Interviewer: A lone phenylalanine, in a loop near the end of the chain, is the only aromatic residue at this site on the head-tail attachment protein. The binder is a nanobody, numbered sequentially along its chain rather than by an antibody scheme.

The target sequence is: MANWRDLNRKALGDVHRQFQIPAVYLTHAGGIPVPVRVRLHRKAEQANGYSEFDFGMAGNVATMSDTIIFEAAAVEGSVLSSAHVIFSADEAYNTGASFPERRGYIRVEVSAMTKAELAKLLSVVDTTTPEWSEIFPSV

The starting nanobody is: QVQLVESGGALVQPGGSLRLSCAASGFTGIPSVERWYRQAPGKEREWVAGMNVRLGITSYEDSVKGRFTISRDDARNTVYLQMNSLKPEDTAVYYCNVADGRDYWGQGTQVTVSS

Backbone model:
Amino acid sequence: MANWRDLNRKALGDVHRQFQIPAVYLTHAGGIPVPVRVRLHRKAEQANGYSEFDFGMAGNVATMSDTIIFEAAAVEGSVLSSAHVIFSADEAYNTGASFPERRGYIRVEVSAMTKAELAKLLSVVDTTTPEWSEIFPSV
Amino acid sequence: QVQLVESGGALVQPGGSLRLSCAASGFTGIPSVERWYRQAPGKEREWVAGMNVRLGITSYEDSVKGRFTISRDDARNTVYLQMNSLKPEDTAVYYCNVADGRDYWGQGTQVTVSS
């Protein structure tokens, strides 16, 4: 961990970058893939009652969902529902409801793709273009 | 000057089999995704089968799963669709599609399943 001065600057501007993982955002099978770095919050990881979703939102109603947090600039200010976020050949999510942008980030409810759904998607999508290189790096 | 040339379409009786071929040329590498689509008269073109060559993944539309098999011959850069247990509902023009930075389409080959 960096010293407190470095952490404070990161807390002001880029704390979310340290916890982001690479993925590809794809609105549909024939769409243009967008390389992104996102935070993934699985509902099991939210089990301690803490959730960014609860902070500043509904207060006392919790709908526990998997969520992904996007940098708004990376997705031109919006995330479509029924789009795909692919992390690997074995892990991907479909997008649902998105929340209003806050401080340059968009939080989106997601549902995990089954292995069969993901295999079908990857069997029709060209994954050799540069947008995929961070999550499919070997060849 | 990518070219896709499809062949193997024919008239067959229900329960019969066909093997469609798609010979690909002009690619500067191994294609990423190879797919088969079909279009019946008056209907939209629908996906039938796909192969992500790099990841080794194949998948099929539910109505053809277990009856159709997509495969490739790397030496000839040719994609096949083996179609077994054909039904009248499989009657369509079948199109080969290859994705390599952009989509490329063949001319289509007619498959007719009729008694």
């Amino acid at each position: 961990m960096a010293n407190w001065r470095d952490l404070n600057r990161k807390a002001l501007g880029d704390v979310h970058r340290q916890f982001q993982i690479p993925a590809v955002y794809l609105t549909h099978a024939g769409g243009i893939p967008v390389p992104v770095r996102v935070r993934l919050h699985r509902k099991a990881e939210q089990a301690n009652g803490y959730s960014e979703f609860d902070f500043g939102m509904a207060g006392n109603v919790a709908t526990m969902s998997d969520t992904i947090i996007f940098e708004a600039a990376a997705v031109e200010g919006s995330v479509l529902s029924s789009a795909h976020v692919i992390f690997s050949a074995d892990e991907a999510y479909n997008t649902g409801a998105s929340f209003p942008e806050r401080r340059g980030y968009i939080r989106v409810e997601v549902s995990a793709m089954t292995k069969a759904e993901l295999a079908k998607l990857l069997s029709v999508v060209d994954t050799t273009t540069p947008e995929w290189s961070e999550i499919f790096p070997s060849v | 000057q990518v070219q896709l040339v499809e062949s193997g379409g024919a008239l067959v009786q229900p329960g019969g089999s066909l093997r469609l071929s798609c010979a690909a040329s002009g690619f500067t590498g191994i294609p990423s995704v190879e797919r088969w689509y079909r279009q019946a008269p008056g209907k939209e073109r629908e996906w039938v089968a796909g192969m992500n060559v790099r990841l080794g993944i194949t998948s099929y539309e539910d109505s053809v799963k277990g009856r159709f098999t997509i495969s490739r011959d790397d030496a000839r850069n040719t994609v096949y669709l083996q179609m077994n247990s054909l039904k009248p509902e499989d009657t369509a023009v079948y199109y080969c599609n290859v994705a390599d930075g952009r989509d490329y389409w063949g001319q289509g080959t007619q498959v007719t399943v009729s008694s």

What surrounds that phenylalanine, and what kind of evidence do we have?

Designer: All the structures and outcomes here are computed predictions, and none is an experimental measurement. The phenylalanine is the target's F136. The site also includes a helical stretch with A119, K120, L122, S123 and V124, which runs into a loop of V125, D126, T127 and T128. The nanobody's CDR1 lies where helix meets loop, CDR2 reaches from the helix to F136, and CDR3 sits by D126. Each trial is compared with the parent sequence, meaning the best design up to that point.

Interviewer: The first trial is S32Y, in the nanobody's CDR1. What happens?

Designer: Predicted binding is reduced. S32 hydrogen-bonds to the target's D126 and the backbone of T127, and rests against T128. With tyrosine the complex cannot be placed reliably, so there are no new contacts to read. The ring may be too large for a position so close to the target loop. Serine stays.

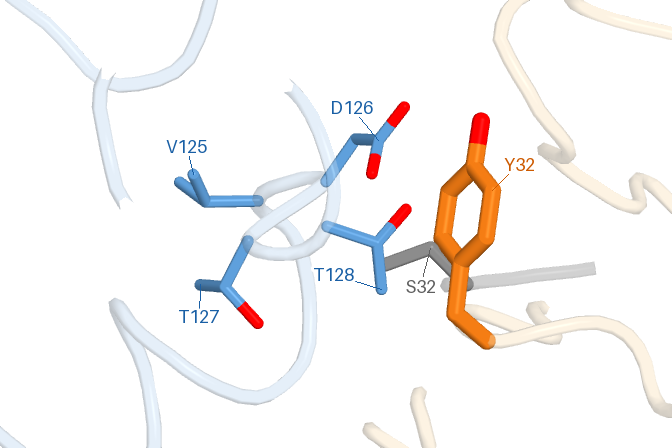
S32Y is shown near the target's V125, D126, T127 and T128, with the old side chain in gray, the new one in orange and target residues in blue. These views use one predicted model apiece and draw its polar contacts as dashes; the text goes by what most predictions agree on, which may be fewer bonds.

Interviewer: What about R35P, also in CDR1?

Designer: Predicted affinity increases, and this becomes the parent sequence. The arginine lies against the target's V124 and hydrogen-bonds to its backbone, whereas proline only grazes S123 and V124. Elsewhere, the binder's L55 gains contact with T127 and its S32 loses the bond to that residue's backbone. These changes don't readily explain the gain, though a compact, uncharged residue may let the helix settle more comfortably.

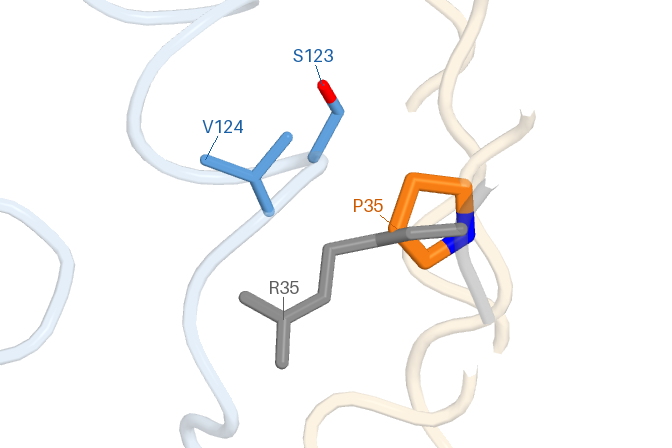
R35P is shown beside the target's S123 and V124.

Interviewer: The next trial combines S32D with G50N and R54K in CDR2. How does it fare?

Designer: There is a large predicted loss, and no dependable pose. In the parent sequence, S32 bonds to the target's D126, G50 brushes S123, and R54 lies on F136 while bonding to the backbone of T127, F136 and P137. Aspartate could repel D126, asparagine could crowd the helix, and lysine offers fewer hydrogen-bond donors than arginine. The trial can't separate these possibilities, and all three mutations are dropped.

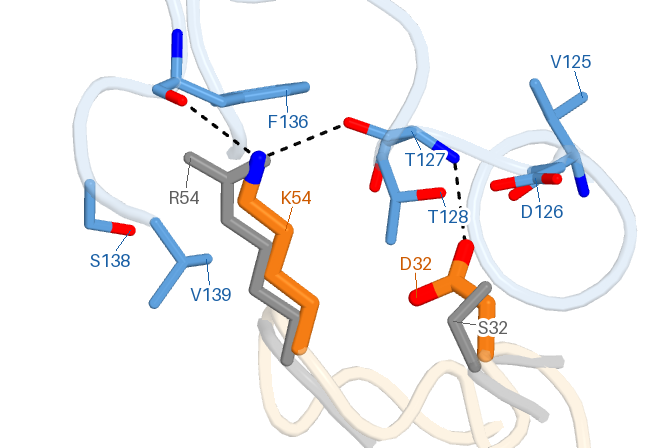
R54K and S32D are shown with target residues including D126, T127, T128 and F136.

Interviewer: And P35F, back in CDR1?

Designer: The modelled interface deteriorates sharply. Proline's light touch on the target's S123 and V124 might suggest space to fill, but phenylalanine yields no trustworthy pose. Since arginine is accommodated here in the starting design, I infer that shape matters: a flexible chain can bend away from the helix where a broad, rigid ring cannot.

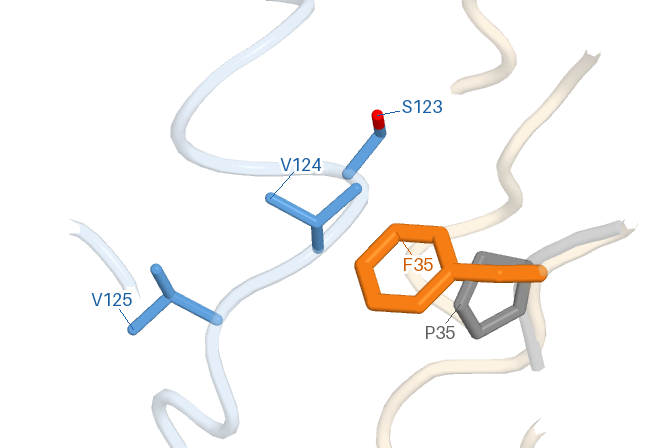
P35F is laid onto the earlier design's pose, next to the target's S123, V124 and V125.

Interviewer: What does R54Y do on its own?

Designer: Predicted binding is essentially unchanged. Tyrosine gives up arginine's backbone hydrogen bonds and its contact with the target's F136, and leans on T128 instead. Either the new packing compensates or those bonds contribute little overall. The positive charge appears dispensable, but without a gain the parent sequence keeps R54.

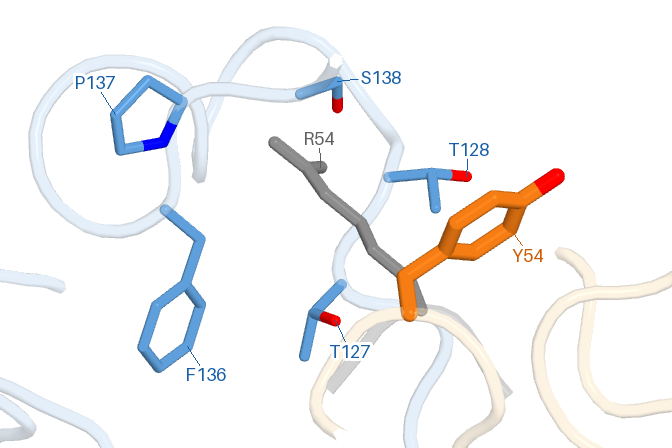
R54Y is shown among the target's T127, T128, F136, P137 and S138.

Interviewer: Now V33Y and P35A in CDR1, together with R54G?

Designer: The predicted effect is strongly negative, with no reliable placement of the binder. V33 normally sits against the target's S123, V124 and V125, where tyrosine could be too bulky. Alanine also removes proline's backbone constraint, and glycine removes the side chain that reaches F136. Any of these could contribute, and none is kept.

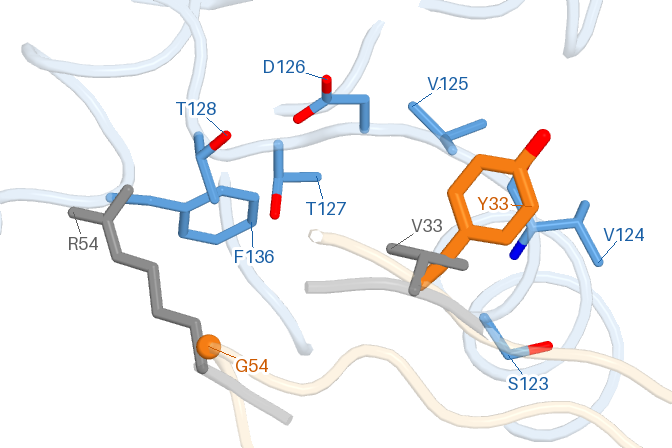
V33Y and R54G are shown with the target's S123 through T128 and F136.

Interviewer: How about N52I, in CDR2?

Designer: Predicted affinity decreases steeply. N52 hydrogen-bonds to the backbone of the target's L122 and to T127, bridging the helix and the following loop. Isoleucine is similar in size but its side chain can form neither bond, and the variant has no convincing pose. The likely lesson is that these polar groups need a polar partner, even with hydrophobic residues close by.

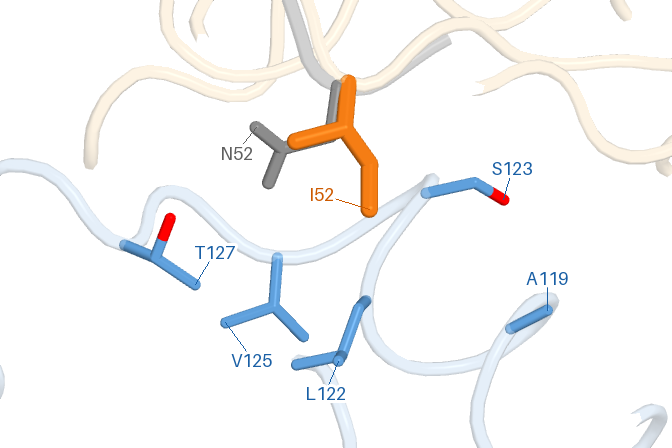
N52I is laid onto the earlier design's pose, near the target's A119, L122, S123, V125 and T127.

Interviewer: Further along CDR2, what comes of L55Y?

Designer: A large predicted loss. L55 nestles against the target's L122, T127 and F136, a mostly nonpolar patch that suits leucine. Tyrosine leaves the pose unresolved, perhaps because its longer, flat side chain cannot fit between them.

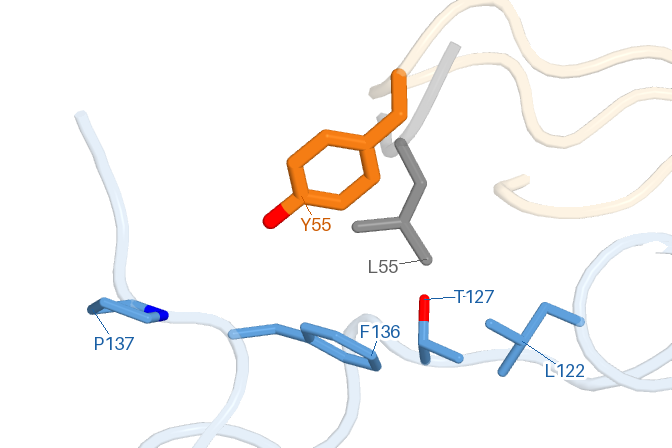
L55Y is laid onto the earlier design's pose, with the target's L122, T127, F136 and P137.

Interviewer: And L55W at the same position?

Designer: Predicted binding is greatly reduced here too. Leucine's packing between the target's L122 and F136 gives way to an uncertain pose. Tryptophan has more hydrophobic surface to offer, so the two results suggest that fit matters more here than the amount of such surface. L55 remains.

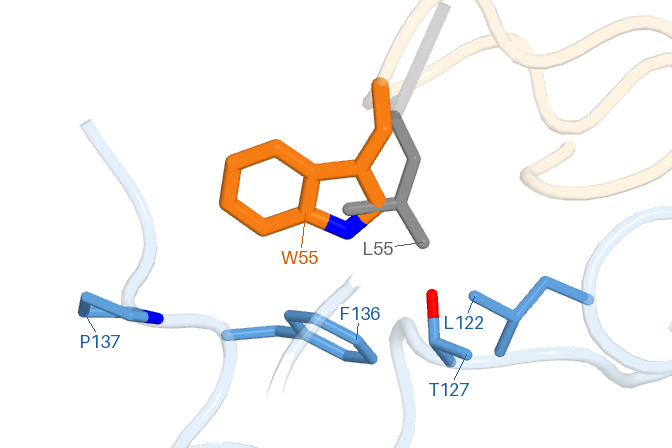
L55W is shown with the target's L122, T127, F136 and P137.

Interviewer: What if R54K, L55T and I57V are made together in CDR2?

Designer: The modelled interface deteriorates severely, and no clear pose emerges. These positions cover the target's F136, L122 and A119, with I57 touching the last two. Threonine and valine shorten the side chains meeting that nonpolar surface, while lysine alters the hydrogen bonding. Lost packing is plausible, but no single mutation can be blamed, and the set is discarded.

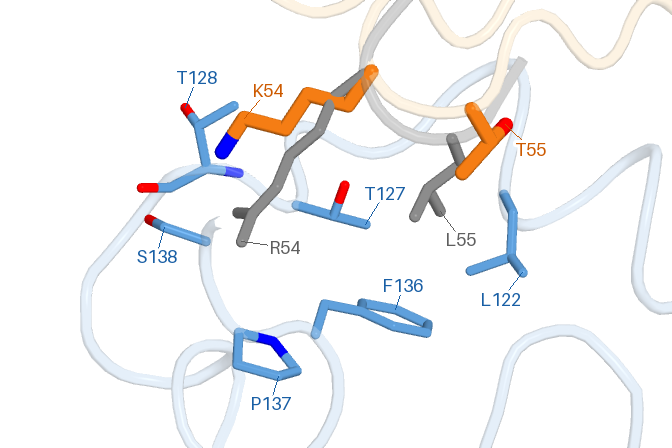
R54K and L55T are laid onto the earlier design's pose, near target residues including L122, T127, T128 and F136.

Interviewer: What is the result for R54Q?

Designer: Predicted binding is improved, and Q54 joins P35 in the parent sequence. Glutamine keeps a hydrogen bond to the backbone of the target's F136, though it loses the packing on that residue and the bond to P137. It now hydrogen-bonds to T127 and packs against T127 and T128. A neutral amide can both donate and accept bonds, which suits threonines. It may succeed by combining arginine's polar anchoring with the T128 contact that tyrosine makes.

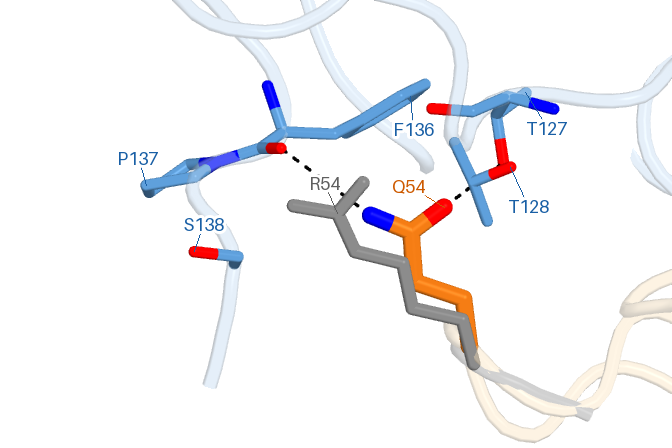
R54Q is shown among the target's T127, T128, F136, P137 and S138.

Interviewer: Moving to CDR3, what about D100N?

Designer: The predicted effect is neutral. D100 sits near the target's D126, putting negative charges close together. Asparagine removes that pairing and only skims D126 and T129. The repulsion therefore seems to cost little, possibly because water screens it. D100 stays.

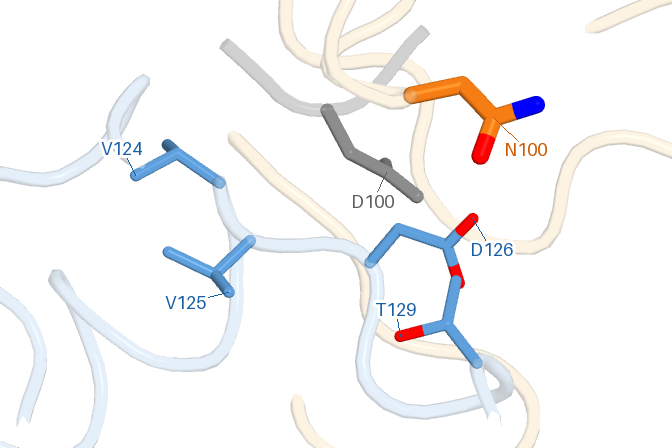
D100N is shown near the target's V124, V125, D126 and T129.

Interviewer: And S32V, in CDR1?

Designer: Predicted affinity holds about level. Serine's hydrogen bond to the target's D126 is replaced by valine's packing against T128. That bond is evidently not essential in the model, which supports bulk as the trouble with tyrosine here. The parent sequence retains serine.

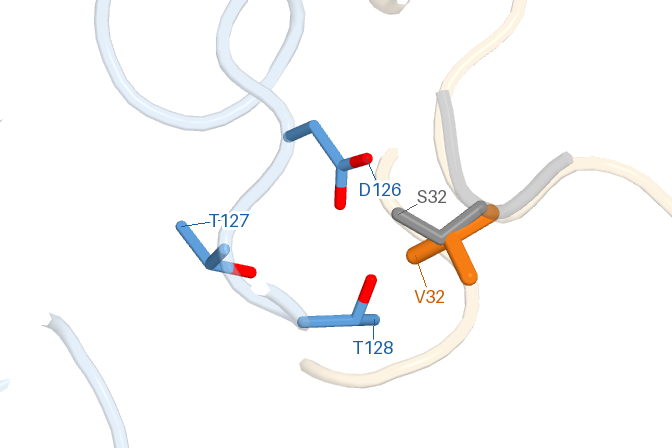
S32V is shown beside the target's D126, T127 and T128.

Interviewer: The next trial pairs I57L in CDR2 with D100E and G101K in CDR3. What follows?

Designer: A predicted gain, and all three enter the parent sequence. L57 keeps the contact with the target's L122 but loses A119. E100 is still near the like charge of D126, yet now packs against it, and K101, like the glycine before it, makes no lasting contact. Elsewhere the binder's V33 gains contact with S123 and its A99 with V125 and D126, while S32 loses its bond to D126 and L55 its contact with T127. The binder may be reseating slightly, but this trial cannot assign the credit.

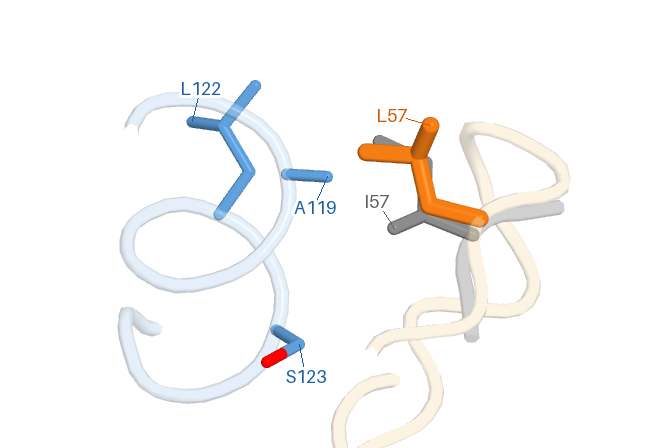
I57L is shown beside the target's A119, L122 and S123.

Interviewer: How does S59W, in CDR2, turn out?

Designer: Predicted affinity decreases markedly. S59 fits against the target's A119 and hydrogen-bonds to the backbone of K120, which requires a close approach to the helix. With tryptophan there is no credible pose. It probably both crowds the helix and disrupts that bond, so serine stays.

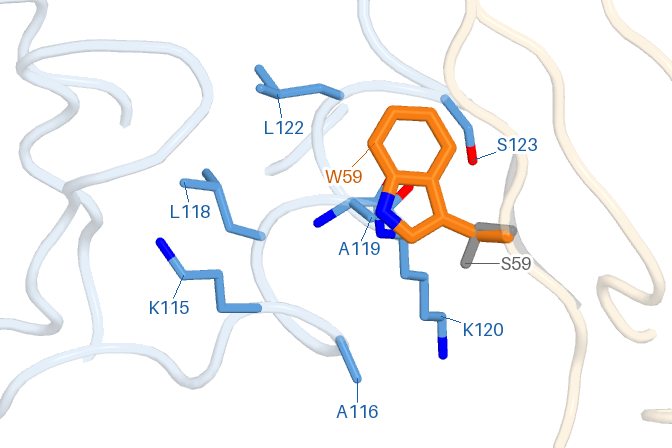
S59W is laid onto the earlier design's pose, near target residues including A116, A119, K120 and S123.

Interviewer: What about L55V, T58S and S59D together, all in CDR2?

Designer: Predicted binding is much reduced, although this variant does have contacts to inspect. V55 keeps the target's F136 and picks up A89 and T127, but loses L122. Position 58 makes no persistent contact with either side chain. D59 retains the A119 contact and the backbone bond to K120, and adds packing on K120. Losing L122 or placing a charge against the helix could be costly, but neither is tested alone. None of these mutations is carried forward.

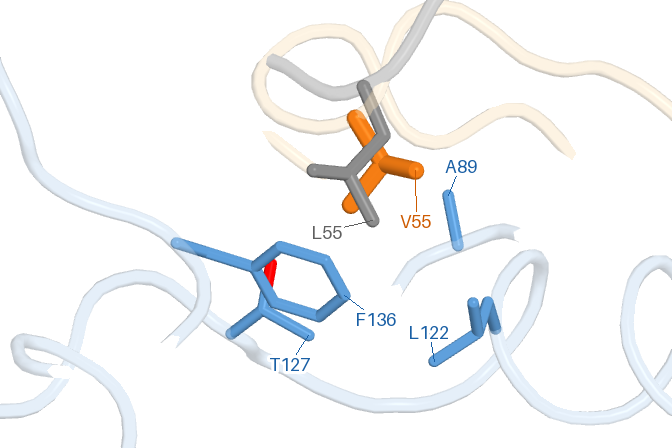
L55V is shown with the target's A89, L122, T127 and F136.

Interviewer: And L57I, which restores the original residue?

Designer: Predicted binding is more or less unchanged, so L57 stays. Isoleucine touches the target's L122 and recovers A119, with no evident benefit. Either isomer appears to serve, which suggests that the earlier combined gain owes more to the CDR3 pair, although D100E and G101K remain unseparated.

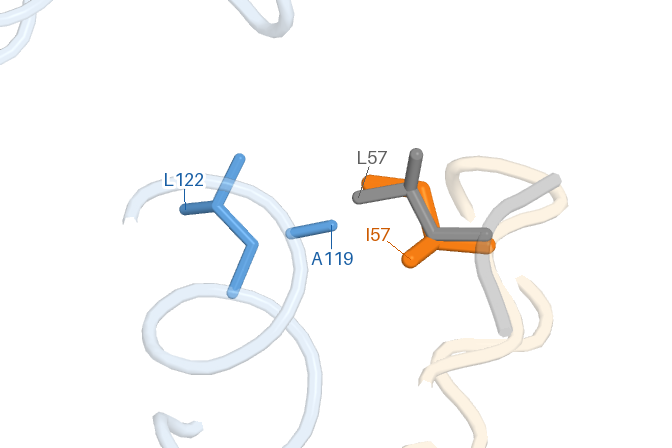
L57I is shown beside the target's A119 and L122.

Interviewer: With the trials complete, which design comes out best?

Designer: The one carrying R35P, R54Q, I57L, D100E and G101K. Its predicted binding is greatly improved over the start, and its interface is modelled with confidence. In that model the binder's unmutated R102 also touches the target's G30 and hydrogen-bonds to the backbone of V124.

The final sequence is: QVQLVESGGALVQPGGSLRLSCAASGFTGIPSVEPWYRQAPGKEREWVAGMNVQLGLTSYEDSVKGRFTISRDDARNTVYLQMNSLKPEDTAVYYCNVAEKRDYWGQGTQVTVSS

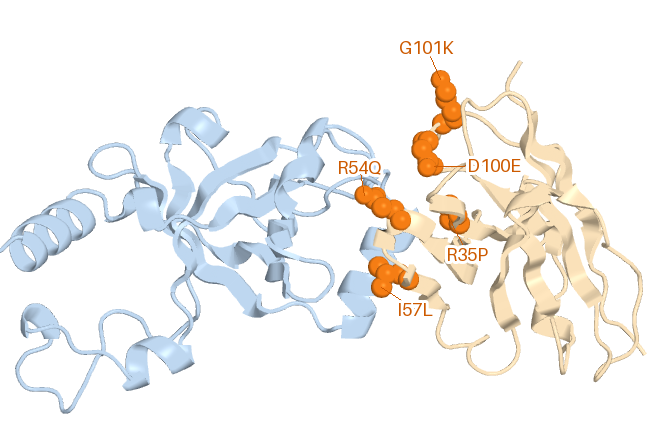
The whole final complex is shown with the target in pale blue, the binder in pale orange and the side chains that differ from the start as orange spheres.

Interviewer: So what does this target want from a binder?

Designer: The predictions favor a close fit to the helix and its following loop. On the binder, neutral amides at 52 and 54 supply hydrogen bonds to the target's T127 and the backbone of L122 and F136. Leucine at 55 covers L122 and F136, supported by leucine or isoleucine at 57. Compact residues line the rest: valine at 33 and proline at 35 against V124, serine at 59 by A119 and K120, and serine or valine at 32. In CDR3, A99 meets V125 and D126, and E100 with K101 is favored as a pair despite the nearby negative charge.

The predictions disfavor aromatic rings at 32, 35, 55 and 59, and replacing the amide at 52 with a hydrophobic side chain. Combinations that shorten L55 also fare poorly, though that mutation is never isolated.